Researcher: The target is a NUDIX hydrolase from Planctomycetota, possibly a single domain: MPDLWANTRVIGLIQRFDNAYLVCRAAGDPTVPWTFPTGETAPGESCEAAMRRCGESLLGMRLEIDVGQPPIAAVLEGRPMTLRYFFCGVLGERPPQPPRVEHRWVRKDELLTLPVDPLHADVIRWLAQQPL

The starting binder is a nanobody, numbered sequentially like the target: QVQLQESGGGLVQAGGSLRLSCAASGSIISLPNVGWYRQAPGKQRELVAHSIGRFNIDYADSVKGRFTISRDNAKNTVYLQMNSLKPEDTAVYYCNALQLIGFSSPEDYWGQGTQVTVSS

The predicted pose of the binder on its target:
Amino acid sequence: MPDLWANTRVIGLIQRFDNAYLVCRAAGDPTVPWTFPTGETAPGESCEAAMRRCGESLLGMRLEIDVGQPPIAAVLEGRPMTLRYFFCGVLGERPPQPPRVEHRWVRKDELLTLPVDPLHADVIRWLAQQPL
Amino acid sequence: QVQLQESGGGLVQAGGSLRLSCAASGSIISLPNVGWYRQAPGKQRELVAHSIGRFNIDYADSVKGRFTISRDNAKNTVYLQMNSLKPEDTAVYYCNALQLIGFSSPEDYWGQGTQVTVSS
Repeated sequence: MPDLWANTRVIGLIQRFDNAYLVCRAAGDPTVPWTFPTGETAPGESCEAAMRRCGESLLGMRLEIDVGQPPIAAVLEGRPMTLRYFFCGVLGERPPQPPRVEHRWVRKDELLTLPVDPLHADVIRWLAQQPL
Repeated sequence: QVQLQESGGGLVQAGGSLRLSCAASGSIISLPNVGWYRQAPGKQRELVAHSIGRFNIDYADSVKGRFTISRDNAKNTVYLQMNSLKPEDTAVYYCNALQLIGFSSPEDYWGQGTQVTVSS
């Protein structure tokens, strides 16, 4: 049923060709765990459009959506929610907009040692298990 | 259920080229992870090339610079372009794809294999 997914959080697994993934966190507090770039769909907005908007608004980056993952049911802060992960690349230069968040490129094998939001534990474990 | 079918194998002289194809069909949800493996007689199956999406690509050292993995998501097809082939590349080549339903319960699929024989 489409209404099973009435509130969807999109999460970007943004790839670089040297096997690095982009992680981000709120600027100005180095104790905050890293996370993958994320946002929620607006009414009438597709998940792909939300993922592109998220990349532009948080990072100033134009994303190329490669493949989206099936929805995952979750409960965040007591609220039912759908998560959808997207493998993405970064398209070429756009006129600059400063990022609203701190970001880093982190190799797959380093993700296990980085303090990352536990919401992403399964995807980080999965990525670390993939062949190089 | 997903079915993978390889094609494009055959006999080729050393220095030659082949392009392998792997067509995926069936109940496809998401196949972000694809790869090519090979197995020579009496040896263990080994990774040749691996892709997570289109932008995270890795190769075995023995094939770097000679082999290229690529994919056409519209056709659910993955390719392996093999150039500068050597007799030691002789093997059965297998396509592998991982269907993700969630990251903790991936479904692993394998093709039946296609023979590549490189004569000296």

What is the site like?

Modeller: It spans target strands bearing Gln15, Asn19, Glu64 and Phe87, nearby loops, and a helix bearing Trp126. All structures and binding outcomes here are computed, not measured.

Researcher: With binder mutations Phe55 to Tyr, Asp58 to Ser and Phe103 to Tyr, is the complex more or less stable?

Modeller: Less stable, by prediction, with no reliable pose. Phe55 in CDR2 originally lies against target Cys88 and Gly89, and Phe103 in CDR3 against target Val123 and Trp126. Added hydroxyls may be awkward to bury, while serine may not reach Asp58's hydrogen-bond partner, target Asn19.

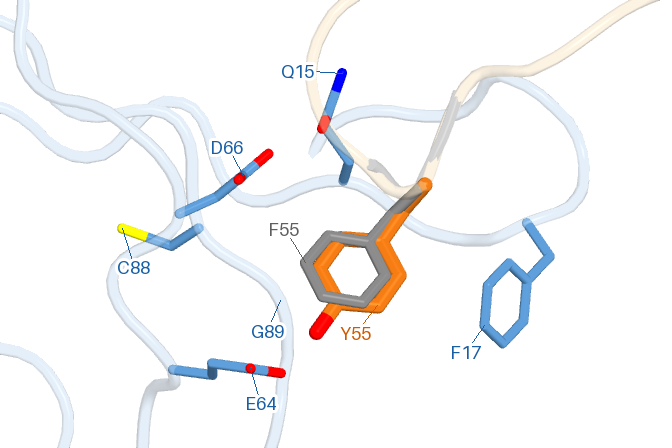
Phe55 to Tyr near target Gln15, Glu64 and Cys88, with the old side chain gray, the new orange and target residues blue. These views use one predicted model apiece and draw its polar contacts as dashes; the text counts only contacts that most of the models share.

Researcher: How would you categorise Arg54 to Lys, Leu100 to Ala and Phe103 to Ile?

Modeller: As affinity-reducing in the prediction. Arg54 forms salt bridges with target Glu64 and Asp66; lysine keeps the charge but lacks the forked tip. The other mutations shrink side chains covering target Trp126. The pose is uncertain, so either explanation is tentative.

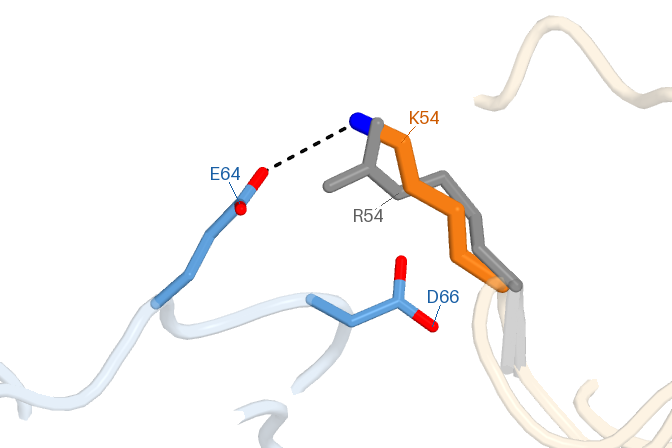
Arg54 to Lys beside target Glu64 and Asp66.

Researcher: Rank Ser30 to Lys, Ile52 to Trp and Phe103 to Val against the running best.

Modeller: The running best is predicted to bind far more strongly, and the variant finds no convincing placement. Ile52 nestles among target Phe87, Trp126 and Gln130, where tryptophan may be too bulky. Ser30's hydrogen bond to target Gln69 and Phe103's packing are also at risk.

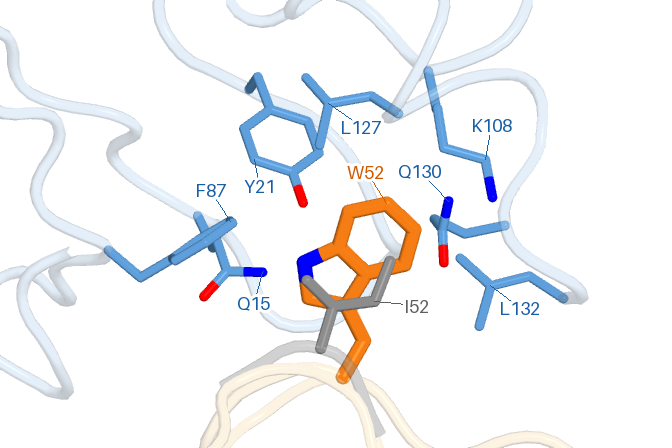
Ile52 to Trp among target Gln15, Phe87 and Leu127.

Researcher: Is it a worse binder after Ser30 to Lys, Ile52 to Thr and Asn56 to Leu?

Modeller: Yes, it is predicted to bind worse. Thr52 keeps the backbone hydrogen bond to target Gln15 but loses target Phe87 and Gln130. Leu56 reaches target Phe17 but cannot hydrogen-bond to Asn19 and Tyr21. Lys30 trades its bond to target Gln69 for contact with Val67. The new packing apparently fails to compensate.

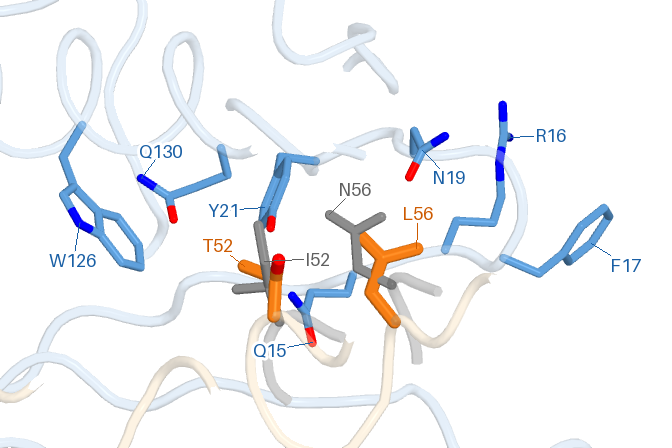
Ile52 to Thr and Asn56 to Leu near target Gln15, Asn19 and Tyr21.

Researcher: What happens to stability with Pro32 to Ala, Asp58 to Asn and Gln99 to Arg?

Modeller: The modelled complex is more stable, making this the running best. Ala32 in CDR1 keeps proline's contact with target Phe87 and adds Trp126, perhaps because the loop settles differently. Asn58 preserves the bond to target Asn19 without a charge, and Arg99 has no lasting contact. None can be credited alone.

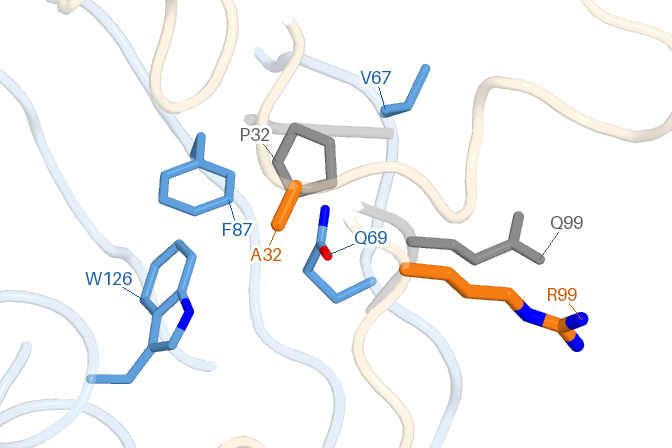
Pro32 to Ala and Gln99 to Arg, with target Phe87 and Trp126.

Researcher: Which category fits Ala32 to Arg, Gly53 to Pro and Phe55 to Tyr?

Modeller: Strongly affinity-reducing, as computed, with no dependable pose. Arginine may crowd Ala32's spot against target Phe87 and Trp126. Gly53 only grazes the target, but proline could distort CDR2, and Phe55 again acquires a hydroxyl.

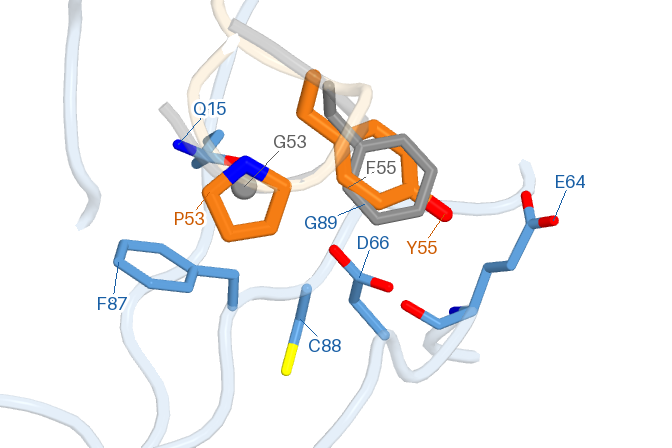
Phe55 to Tyr and Gly53 to Pro, overlaid on the earlier pose near target Asp66 and Phe87.

Researcher: Which binds more strongly, the running best or a design with Asn33 to Ile, Gly53 to Arg and Tyr59 to Lys?

Modeller: The running best, by a wide predicted margin. Isoleucine cannot make Asn33's hydrogen bond to target Gln130, and Arg53 may lack room beside target Phe87. Tyr59 only brushes target Leu132. The variant's placement is unresolved, leaving the cause open.

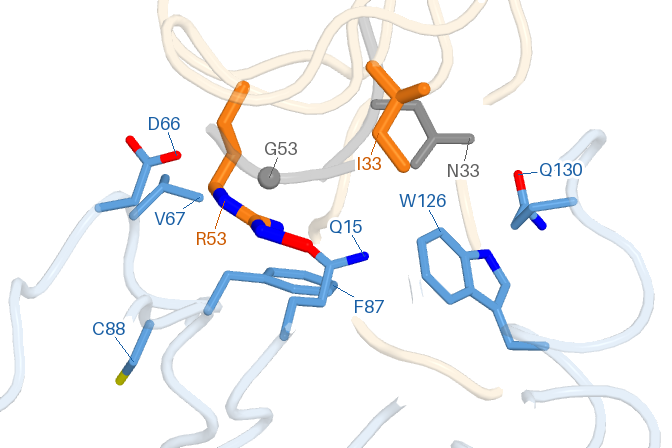
Gly53 to Arg and Asn33 to Ile near target Asp66, Phe87 and Gln130.

Researcher: Do Ala32 to Ile, Ile52 to Leu and Ser104 to His make a worse binder?

Modeller: Yes, far worse in the prediction. Ile32 gains target Val67 but loses Trp126, Leu52 loses target Lys108 and Gln130, and Phe55's backbone bond to target Gln15 disappears. Position 104 stays marginal. Shape seems to matter here beyond hydrophobicity.

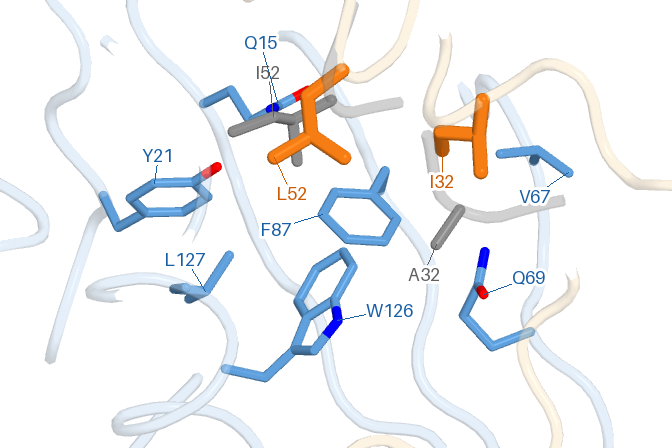
Ile52 to Leu and Ala32 to Ile around target Phe87 and Trp126.

Researcher: Would Asn33 to Ser, Ile57 to Leu and Pro106 to Val raise or lower stability?

Modeller: They raise predicted stability, and this becomes the running best. The contacts don't explain it: Ser33 loses the bond to target Gln130, position 57 still has no steady partner, and Val106 merely skims target Trp126.

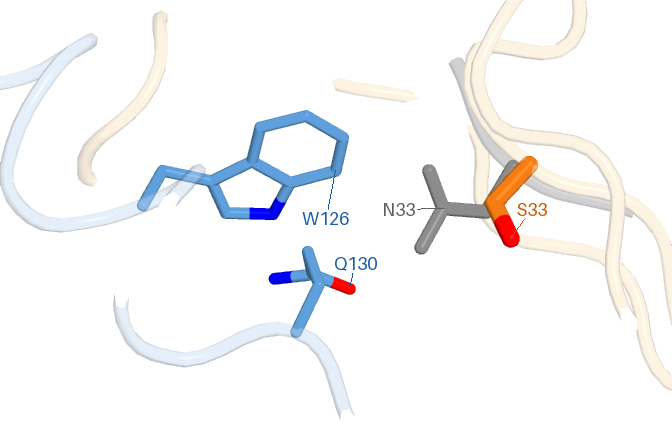
Asn33 to Ser beside target Trp126 and Gln130.

Researcher: Categorise Ile52 to Thr, Phe55 to Gln and Val106 to Ala.

Modeller: Sharply affinity-reducing, by prediction, and no clear pose emerges. Ile52 and Phe55 both press on target Phe87, so polar replacements probably weaken a shared hydrophobic patch. Val106 has little contact to lose.

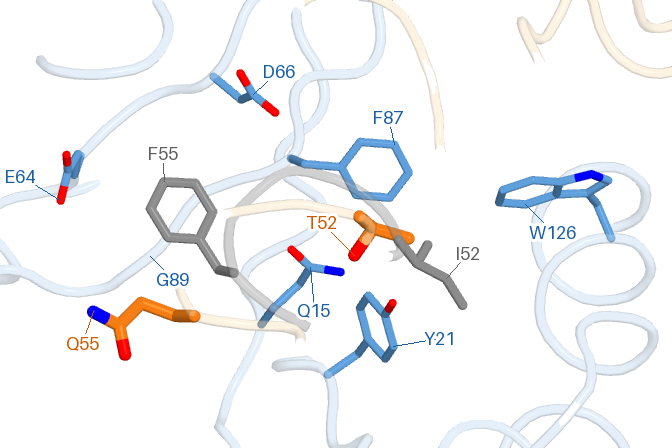
Phe55 to Gln and Ile52 to Thr, superimposed on the earlier pose near target Gln15 and Phe87.

Researcher: Where does Asn58 to Gln with Phe103 to Ile rank?

Modeller: Far below the running best in predicted binding, without a trustworthy pose. The longer glutamine may misalign the bond to target Asn19. Isoleucine probably cannot match the ring's spread across target Ile72, Tyr85, Val123 and Trp126.

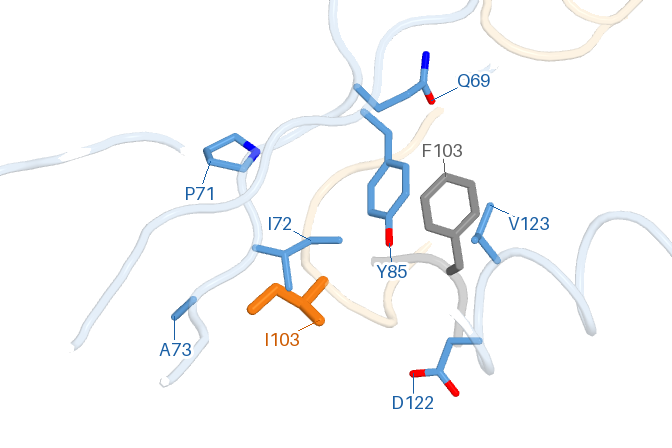
Phe103 to Ile, placed on the earlier pose near target Ile72, Tyr85 and Val123.

Researcher: Is binding worse after Leu31 to Phe, Ile52 to Trp and Phe55 to Leu?

Modeller: Yes, it is expected to be much worse, and the pose is undetermined. Leu31 hardly meets target Gln69. Likelier causes are crowding at position 52 and losing Phe55's flat ring against target Cys88 and Gly89.

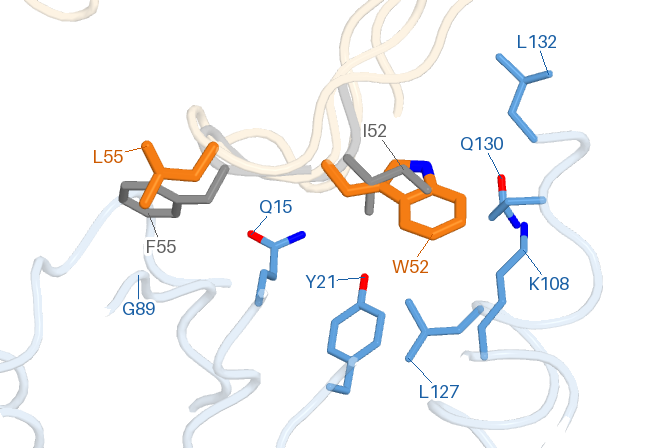
Ile52 to Trp and Phe55 to Leu near target Gln15, Gly89 and Leu127.

Researcher: How stable is the complex with Gly53 to Tyr, Asn56 to Leu and Tyr59 to Phe?

Modeller: Much less stable, as modelled, with no settled arrangement. Tyrosine may not fit Gly53's space by target Asp66 and Phe87, and leucine cannot keep Asn56's hydrogen bond to target Asn19. Position 59 is peripheral.

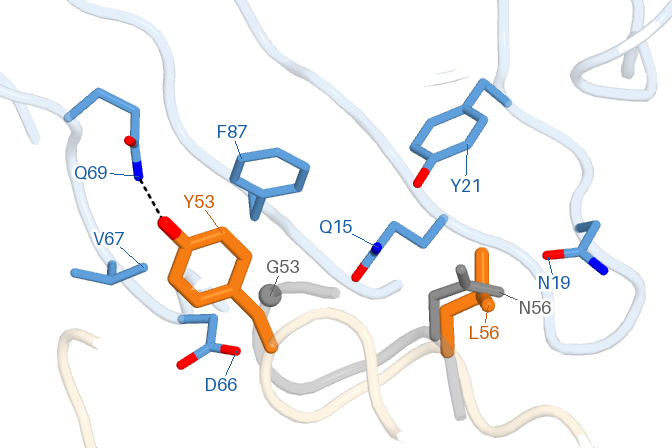
Asn56 to Leu and Gly53 to Tyr near target Asn19, Tyr21 and Asp66.

Researcher: How do you classify Gly53 to Glu, Asn58 to Gln and Gly102 to Leu?

Modeller: As heavily affinity-reducing in the prediction, which gives no credible pose. Glu53 would put negative charge near target Asp66, though the varied replacements tried suggest a broader need for glycine's smallness or flexibility. Gln58 may misalign with target Asn19, and Leu102 adds bulk beside target Ile72.

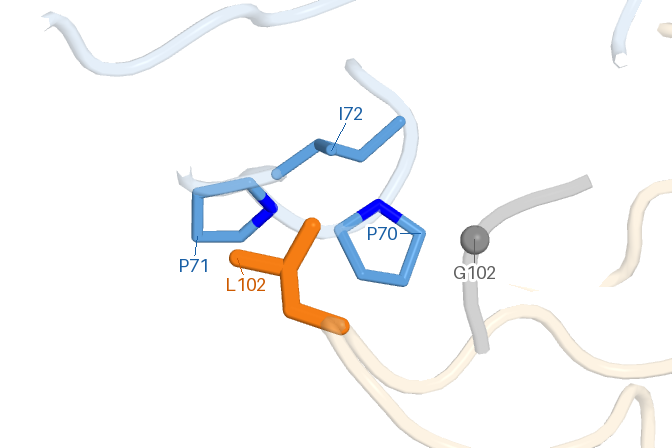
Gly102 to Leu, set on the earlier pose beside target Pro70, Pro71 and Ile72.

Researcher: Rank Leu98 to Gln with Gly102 to Ser against the running best.

Modeller: The variant is predicted to bind more strongly and becomes the running best. Leu98 only grazes target Trp126 and Gln130, whereas glutamine's amide hydrogen-bonds to both. Ser33 also bonds to target Gln130, and Ile52 gains target Lys108 and Leu127. Ser102 has no steady contact, so Gln98 is the plausible cause, though it is never tried alone.

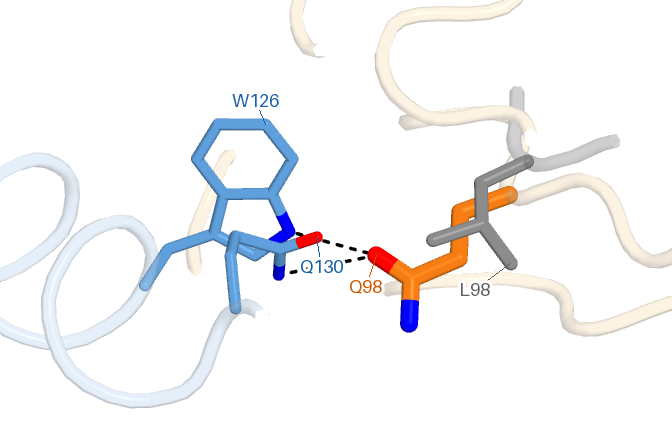
Leu98 to Gln beside target Trp126 and Gln130.

Researcher: Which design is best overall?

Modeller: That last one, with a confident modelled interface and far better predicted binding than the start. It carries Ala32, Ser33, Leu57, Asn58, Gln98, Arg99, Ser102 and Val106: QVQLQESGGGLVQAGGSLRLSCAASGSIISLASVGWYRQAPGKQRELVAHSIGRFNLNYADSVKGRFTISRDNAKNTVYLQMNSLKPEDTAVYYCNAQRLISFSSVEDYWGQGTQVTVSS

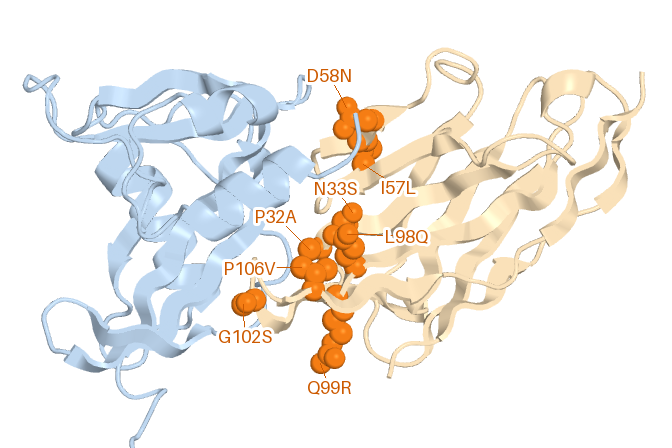
The final complex, target pale blue and binder pale orange, with side chains that differ from the start as orange spheres.

Researcher: What does this target want from a binder?

Modeller: The predictions favor a closely fitted hydrophobic core: binder Ile52 and little Ala32 against target Phe87 and Trp126, Phe55 over target Cys88 and Gly89, and Phe103 across target Tyr85, Val123 and Trp126. Around it they favor Arg54 pairing with target Glu64, Asn56 and Asn58 bonding to target Tyr21 and Asn19, and Ser33 and Gln98 bonding to target Gln130.

They disfavor replacing Gly53, Ile52 or either phenylalanine, putting bulk at 32, leucine at 56 or a longer amide at 58. Because mutations always come in groups, these preferences are inferred rather than isolated.